The target is a histone acetyltransferase from Rhabditida, or possibly one domain of it: MTFDIVGSLPTPDPPALSKPWHQSVNKDLRNHIVGKIVKEIFPSIDSAAMQDQRIKDLILYARKVEKERFETASDKEEYYYLLAEHIYKIRKYLQEKKNRRLEQSQRSGDDPSLPSL

The starting design is a minibinder of 74 residues: SKEDLIVEVLTAVILKNPNMSPRKYRRMARMLFELLRDEEEFTEEEEERIVRRIVRRAMREARRIRRRRRRNNQ

A model of the two together, with the target as the first chain:
Amino acid sequence: MTFDIVGSLPTPDPPALSKPWHQSVNKDLRNHIVGKIVKEIFPSIDSAAMQDQRIKDLILYARKVEKERFETASDKEEYYYLLAEHIYKIRKYLQEKKNRRLEQSQRSGDDPSLPSL
Amino acid sequence: SKEDLIVEVLTAVILKNPNMSPRKYRRMARMLFELLRDEEEFTEEEEERIVRRIVRRAMREARRIRRRRRRNNQ
Repeated sequence: MTFDIVGSLPTPDPPALSKPWHQSVNKDLRNHIVGKIVKEIFPSIDSAAMQDQRIKDLILYARKVEKERFETASDKEEYYYLLAEHIYKIRKYLQEKKNRRLEQSQRSGDDPSLPSL
Repeated sequence: SKEDLIVEVLTAVILKNPNMSPRKYRRMARMLFELLRDEEEFTEEEEERIVRRIVRRAMREARRIRRRRRRNNQ
């Protein structure tokens, strides 16, 4: 069962300064992107998770990331590639964090005395 | 279409970042595809085929634009 987080998101805030290219990116697309950022970090999100303050903070983070790029990008192409770049950085960071935990666990299991760092 | 938009975006990236490696173009194309695609699921094979097509299209378009700019400068 797949939870649709996009349907739970409020309408995005308007930009502080409107740019002509903003007309080609509707609010549904902006919320779609926010949902993609959230699912990159927490792919198993469900309706129960929406009650968790950590998930509320994640949504606020994702919205801030999207809004900053919407406001600062010079055109729609820059907006999309800046967001794609940010999601790539999140994914890389999470994979590196996962790899460090696996390495630490393997060292602890292989050498009970004192593993090398 | 969503693929056309991704090709347009990646073309702009290639033109603005001539020192970016082809491996980074593929990574960017994959991230753009995942960002912009609908909720439809794709197999890894389908996704890789689409990503390769996107990169090929964007590189071809970037070469076309560069050739036009050289011609206009002569």

The site is mostly helical. One stretch of the target contributes L29, H32, I33 and K36. Another runs from D75, in a loop, to R91, with charged residues flanking a largely nonpolar patch of Y80, Y81, L83, A84, I87 and Y88. The binder's first helix lies against target E77, Y80 and Y81, and its second reaches from Y88 across to H32.

All structures and binding outcomes here come from computational prediction, not measurement. Each candidate is made from, and compared with, the best design so far, called the parent. Edits always refer to binder residues.

## Candidate 1

Carrying V9->I + R37->M, the binder forms a predicted interaction that roughly matches the parent's. In the first helix, isoleucine keeps valine's contacts with target E77 and Y80 but loses Y81. In the loop after the second helix, methionine removes a positive charge near target K36, and its backbone hydrogen bond goes to K36 instead of H32. The parent stays.

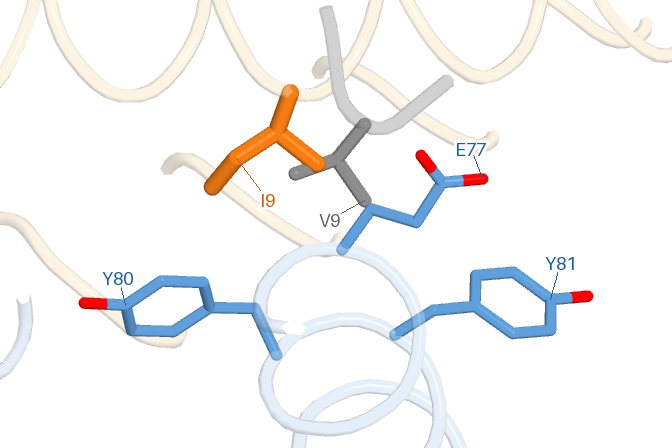
V9->I beside target E77, Y80 and Y81, with the old side chain gray, the new one orange and target residues blue. Each close-up shows one of several predicted models, with close polar atoms joined by dashes; only those that persist from model to model count as bonds in the text.

## Candidate 2

With V13->A + L35->K, predicted binding suffers badly, and no reliable complex emerges. In the parent, V13 rests on target Y81 and L35 on target I33 and A84. Shrinking one nonpolar contact while pushing a charge into another is a plausible cause, though their shares cannot be separated. Both edits are dropped.

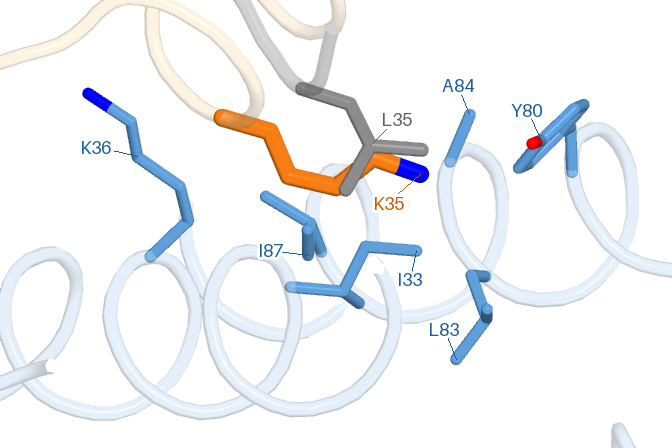
L35->K with target I33, K36, Y80, L83, A84 and I87.

## Candidate 3

For M28->K + E34->R, computed affinity improves over the parent. Both sit in the second helix. Lysine's long aliphatic stem lies on target Y81, as methionine did, and the residue adds a backbone hydrogen bond to it. Arginine gives up a backbone bond to target K36 and replaces a salt bridge to R91 with a like-charge pairing, which does not explain a gain.

Shifts elsewhere may matter: binder V13 and K16 engage target E77, binder E8 moves away from that acid, and M31 reaches Y81, although L5 leaves Y80. This candidate becomes the parent.

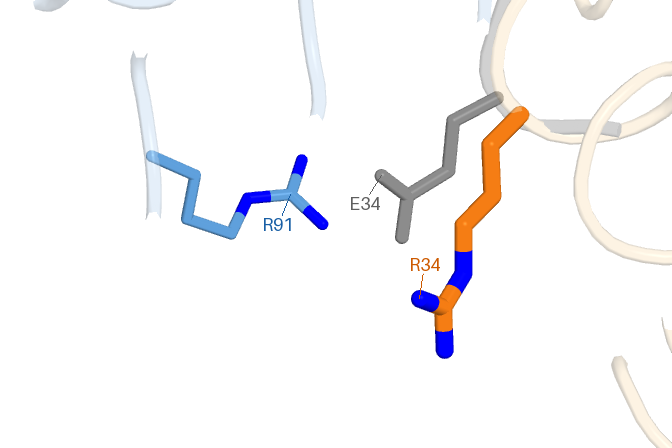
E34->R next to target R91.

## Candidate 4

In the V9->L + K28->T variant, modelled recognition of the target is poorer than in the parent. Leucine adds target K76 to its contacts, while threonine stays on Y81 without the backbone hydrogen bond. Binder V13 loses E77 and L32 loses Y81, suggesting looser packing that a new salt bridge from binder E39 to target K39 does not offset. Neither edit is kept.

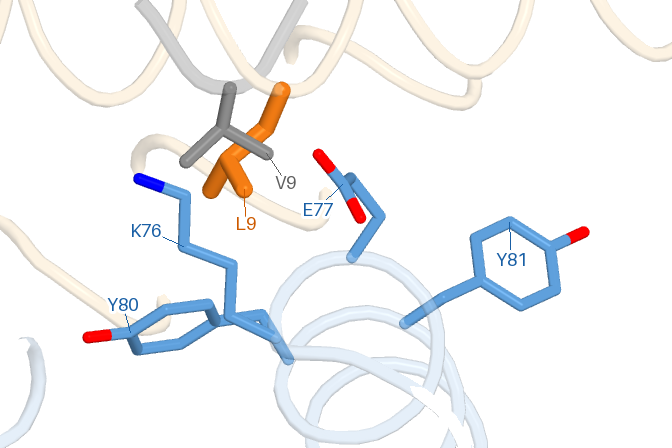
V9->L among target K76, E77, Y80 and Y81.

## Candidate 5

Carrying L32->A + R34->E, the binder is predicted to interact more weakly than the parent. Binder L32 spans target Y80 and Y81, whereas alanine reaches only Y81. Glutamate restores the salt bridge with target R91, so the lost aromatic contact is the likelier cost. The parent is unchanged.

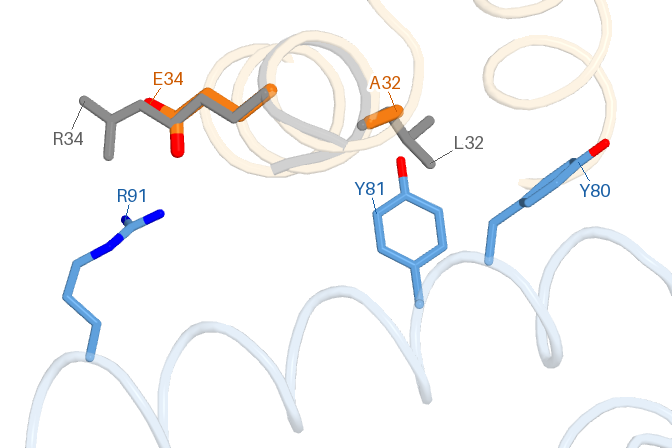
L32->A + R34->E with target Y80, Y81 and R91.

## Candidate 6

With K16->H + L32->F, expected binding falls sharply, and the binder has no dependable placement. The parent's K16 pairs with target D75 and E77, a role for which the shorter, mostly neutral histidine is poorly suited. Phenylalanine may also crowd the target tyrosines that leucine fits against. The pair is discarded.

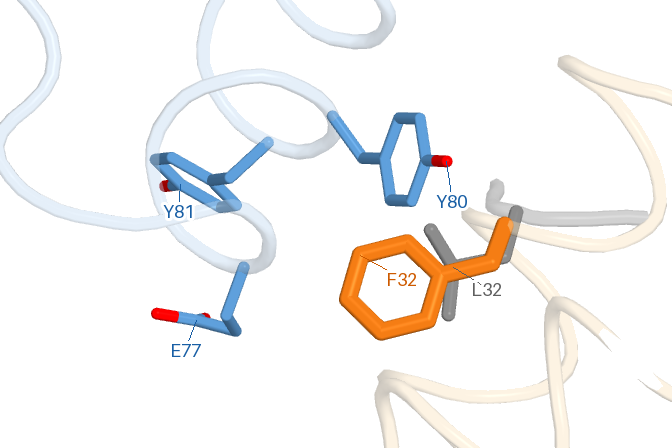
L32->F near target E77, Y80 and Y81.

## Candidate 7

For A12->I + L36->V, computed affinity is greatly diminished, leaving no trustworthy arrangement to inspect. Binder A12 lies against target E77, where there may be little room for isoleucine. Binder L36 touches target Y80 and makes a backbone hydrogen bond to H32; valine is shorter and less comfortable in a helix. Neither edit carries forward.

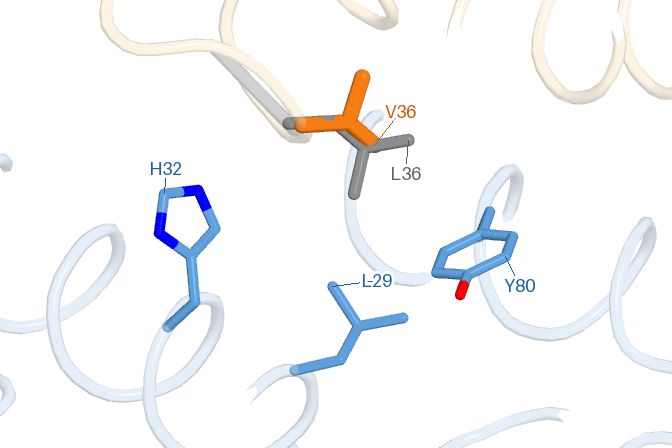
L36->V with target L29, H32 and Y80.

## Candidate 8

In the K16->N + M31->R variant, predicted recognition is far poorer, with no convincing docked structure. Asparagine cannot reproduce lysine's salt bridges to target D75 and E77. Arginine puts a charge where methionine covers target Y81 and A84, and burying it would probably be costly. The parent stands.

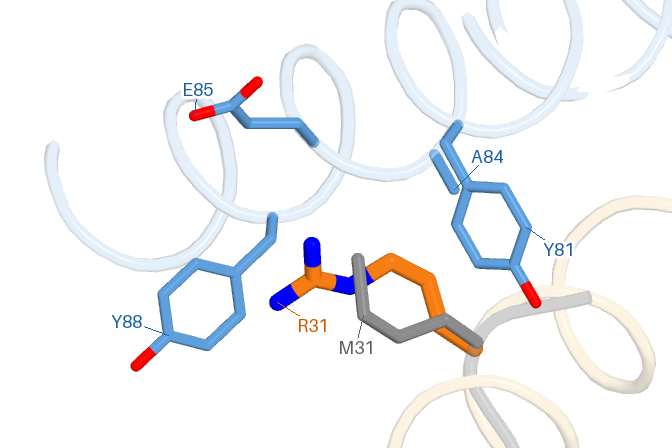
M31->R laid onto the parent's pose, with target Y81, A84, E85 and Y88.

## Candidate 9

Carrying K16->I + L36->K, the binder forms a much weaker modelled interaction, and its position is uncertain. Isoleucine offers the target's acids no charge partner, while lysine replaces a nonpolar contact with target Y80. Every replacement of binder K16 has fared badly, which suggests its charge matters, but each came with a second disruptive-looking edit. These two are also dropped.

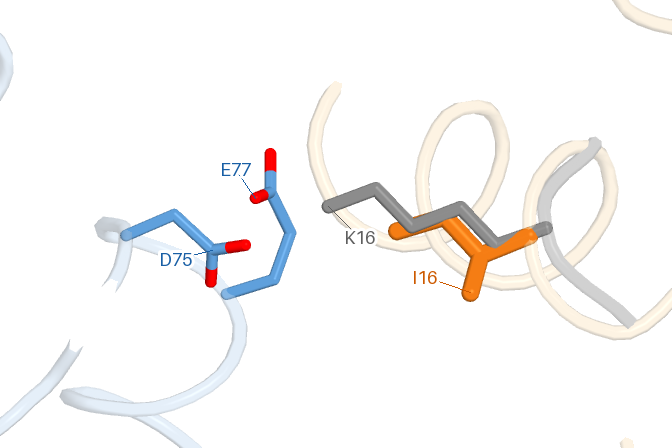
K16->I laid onto the parent's pose, with target D75 and E77.

## Candidate 10

With V9->H + D38->L, predicted binding suffers severely, and no credible complex forms. Binder D38, in the loop, only grazes target H32, whereas V9 sits against E77 and Y80. A bulky polar ring in place of valine is therefore the more obvious suspect, although an effect on the loop cannot be excluded. The parent remains.

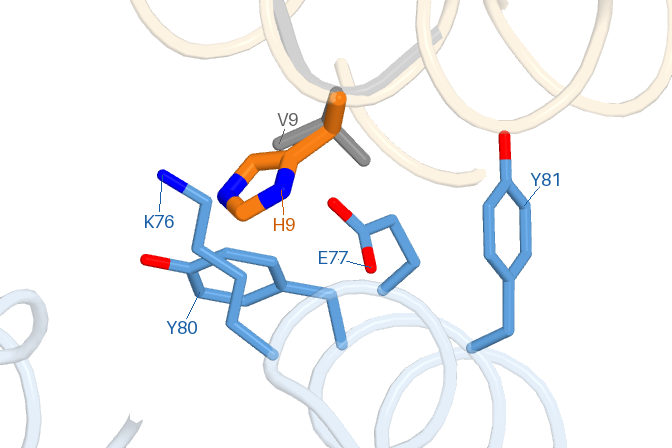
V9->H laid onto the parent's pose, with target K76, E77, Y80 and Y81.

## Candidate 11

For L32->Y + R37->Y, computed affinity drops far below the parent's. The binder's Y32 still touches target Y80 and Y81, and Y37 keeps the backbone bond to target K36. Binder K28 loses its hydrogen bond to Y81, but other contacts appear, including a salt bridge from E39 to target R91. The contacts do not account for so large a fall; the rings may simply fit poorly. Both are rejected.

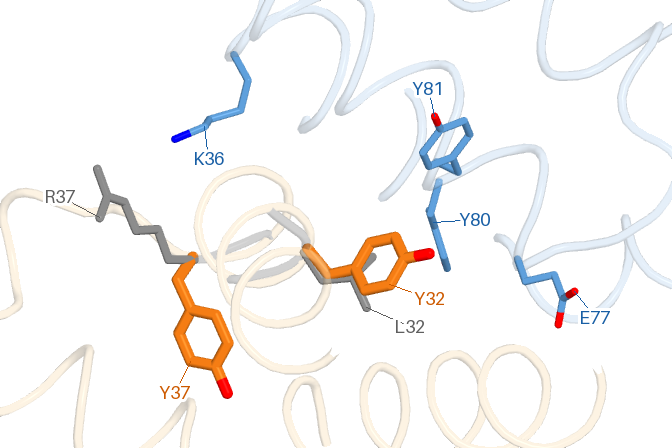
L32->Y + R37->Y with target K36, E77, Y80 and Y81.

## Candidate 12

In the K28->V + R37->K variant, modelled recognition improves over the parent. Valine gives target Y81 a compact nonpolar partner, without the backbone hydrogen bond, so that bond seems dispensable. Lysine at 37 makes backbone bonds to both target H32 and K36, and arginine's close like-charge approach to K36 disappears.

The interface also resettles. Binder L5 regains target Y80 and R27 meets Y88, while V13 and K16 lose E77, M31 leaves Y81, and E8 returns close to E77. Neither edit can be credited alone, and both pass into the new parent.

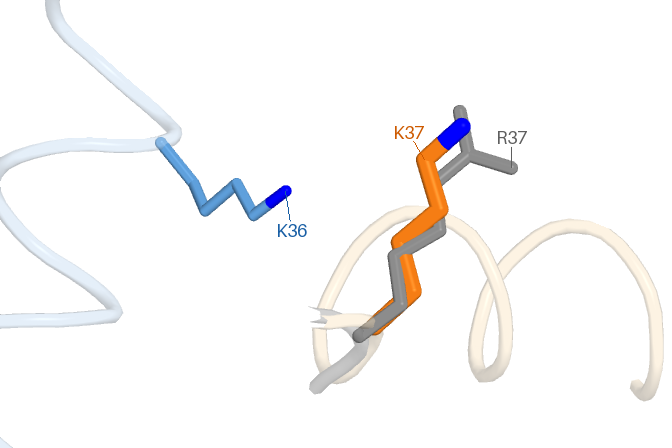
R37->K beside target K36.

## Candidate 13

Carrying L35->F + K37->Y, the binder is expected to interact far more weakly than the parent. Phenylalanine keeps leucine's contacts with target I33, Y80, L83 and A84 and adds I87, but binder L32 and L36 both lose Y80, as though the ring props the helix away. Tyrosine at 37 loses both backbone bonds and scarcely reaches target K36. The edits are set aside.

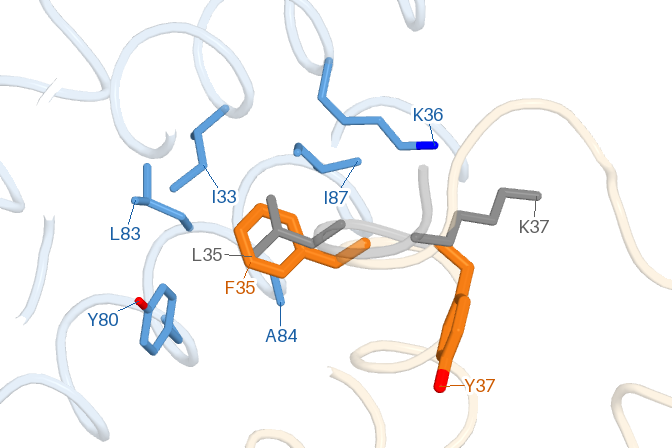
L35->F + K37->Y with target I33, K36, Y80, L83, A84 and I87.

## Candidate 14

With E8->F + V9->L, predicted binding deteriorates greatly, and no reliable placement is found. Phenylalanine removes the salt bridge from binder E8 to target K76 and sets a large nonpolar ring among charged groups. Leucine at 9 also accompanied a loss in candidate 4 and may suit the space beside target Y80 less well than valine. The parent is retained.

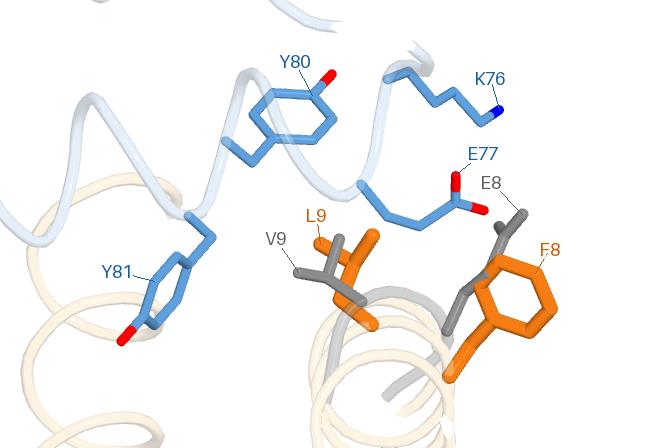
E8->F + V9->L with target K76, E77, Y80 and Y81.

## Candidate 15

For R34->D + K37->Q, computed affinity stays about level with the parent. Aspartate turns the like-charge pairing with target R91 into a salt bridge and adds a backbone bond to K36. Glutamine keeps its backbone bond to target K36 but not to H32, which bonds to binder L36 instead. Again, a salt bridge from position 34 brings no evident net benefit, and the parent stays.

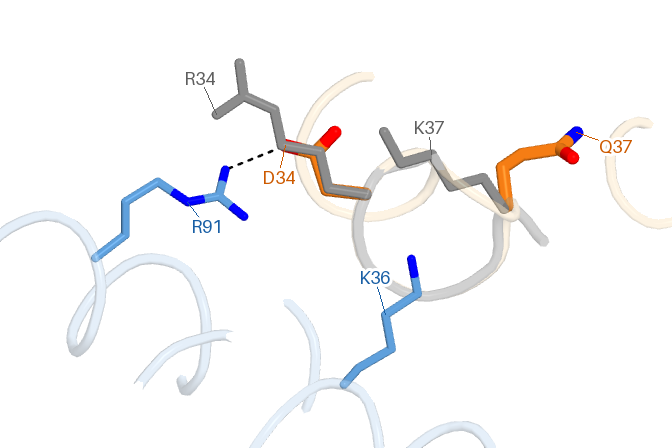
R34->D + K37->Q with target K36 and R91.

## Candidate 16

In the E8->K + E39->D variant, predicted recognition is poorer than in the parent. Lysine trades a salt bridge with target K76 for one with E77. In the binder's loop, the shorter aspartate pairs with target K36 instead of K39. Meanwhile binder L35 loses target Y80 and L83, and this lost packing may outweigh the new charge pairs. Neither edit is adopted.

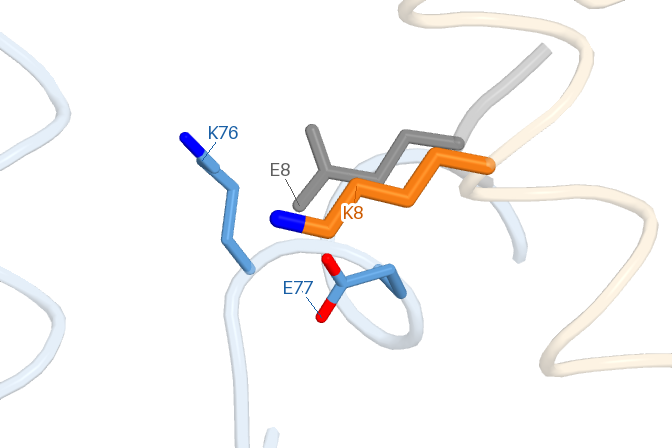
E8->K beside target K76 and E77.

## Candidate 17

Carrying E8->Q + K37->Q, the binder forms a stronger predicted interaction than the parent. Glutamine at 8 gives up the salt bridge to target K76 but replaces repulsion from E77 with a hydrogen bond. A neutral amide plausibly suits a spot between opposite charges. Glutamine at 37 keeps only the backbone bond to target K36, and binder E39 gains a salt bridge with R91. K37->Q brought no net gain in candidate 15, which hints at position 8, though its partner edit there could have masked a benefit. Both edits are kept.

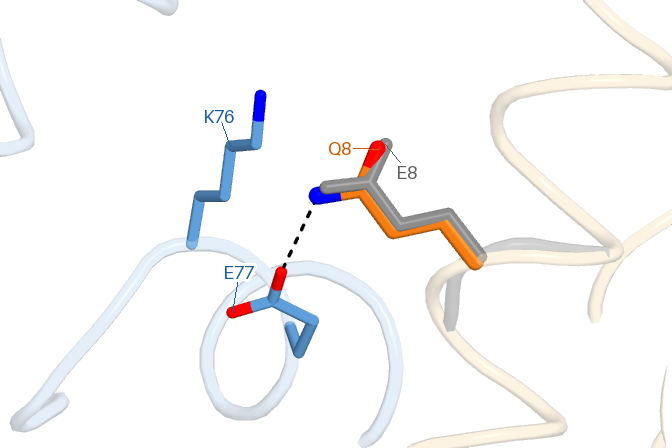
E8->Q beside target K76 and E77.

## The resulting design

Candidate 17 is the best design overall: SKEDLIVQVLTAVILKNPNMSPRKYRRVARMLFRLLQDEEEFTEEEEERIVRRIVRRAMREARRIRRRRRRNNQ

It differs from the start by E8->Q + M28->V + E34->R + R37->Q. Its interface is modelled with confidence, and its predicted binding is far better than that of the starting design.

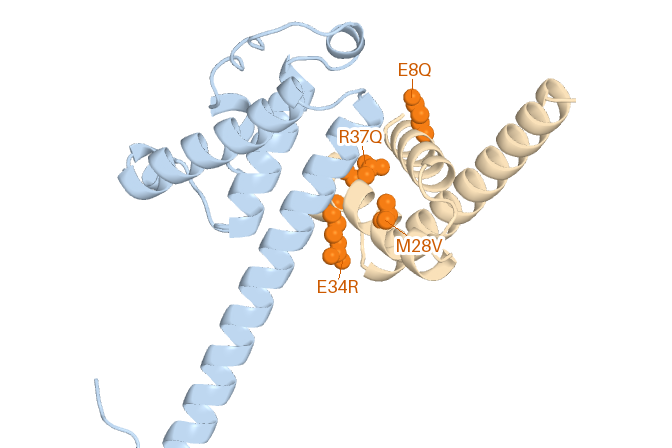
The whole final complex, with the target pale blue, the binder pale orange and side chains that differ from the start as orange spheres.

Because every candidate combines edits, preferences at single positions remain inferences. The predictions favor a core of medium-sized nonpolar side chains. Binder L5, V9, L32 and L36 meet target Y80; V13 and V28 meet Y81; M31 covers A84 and Y88; and L35 fits among I33, Y80, L83 and A84. Isoleucine appears tolerable at 9, and alanine is best left at 12, against target E77.

Around this core, the predictions favor lysine at binder 16 for target D75, a neutral hydrogen-bonding residue at 8 for E77, and glutamine or lysine at 37, where backbone bonding engages target K36. Binder E39 supplies a partner for R91, while position 34 need not complement that charge. They argue against aromatic rings at binder 8, 9, 32, 35 and 37, new charges at 31, 35 and 36, and shortening V13, L32 or L36. Above all, they favor preserving the fit against the target's tyrosines over adding salt bridges at the rim.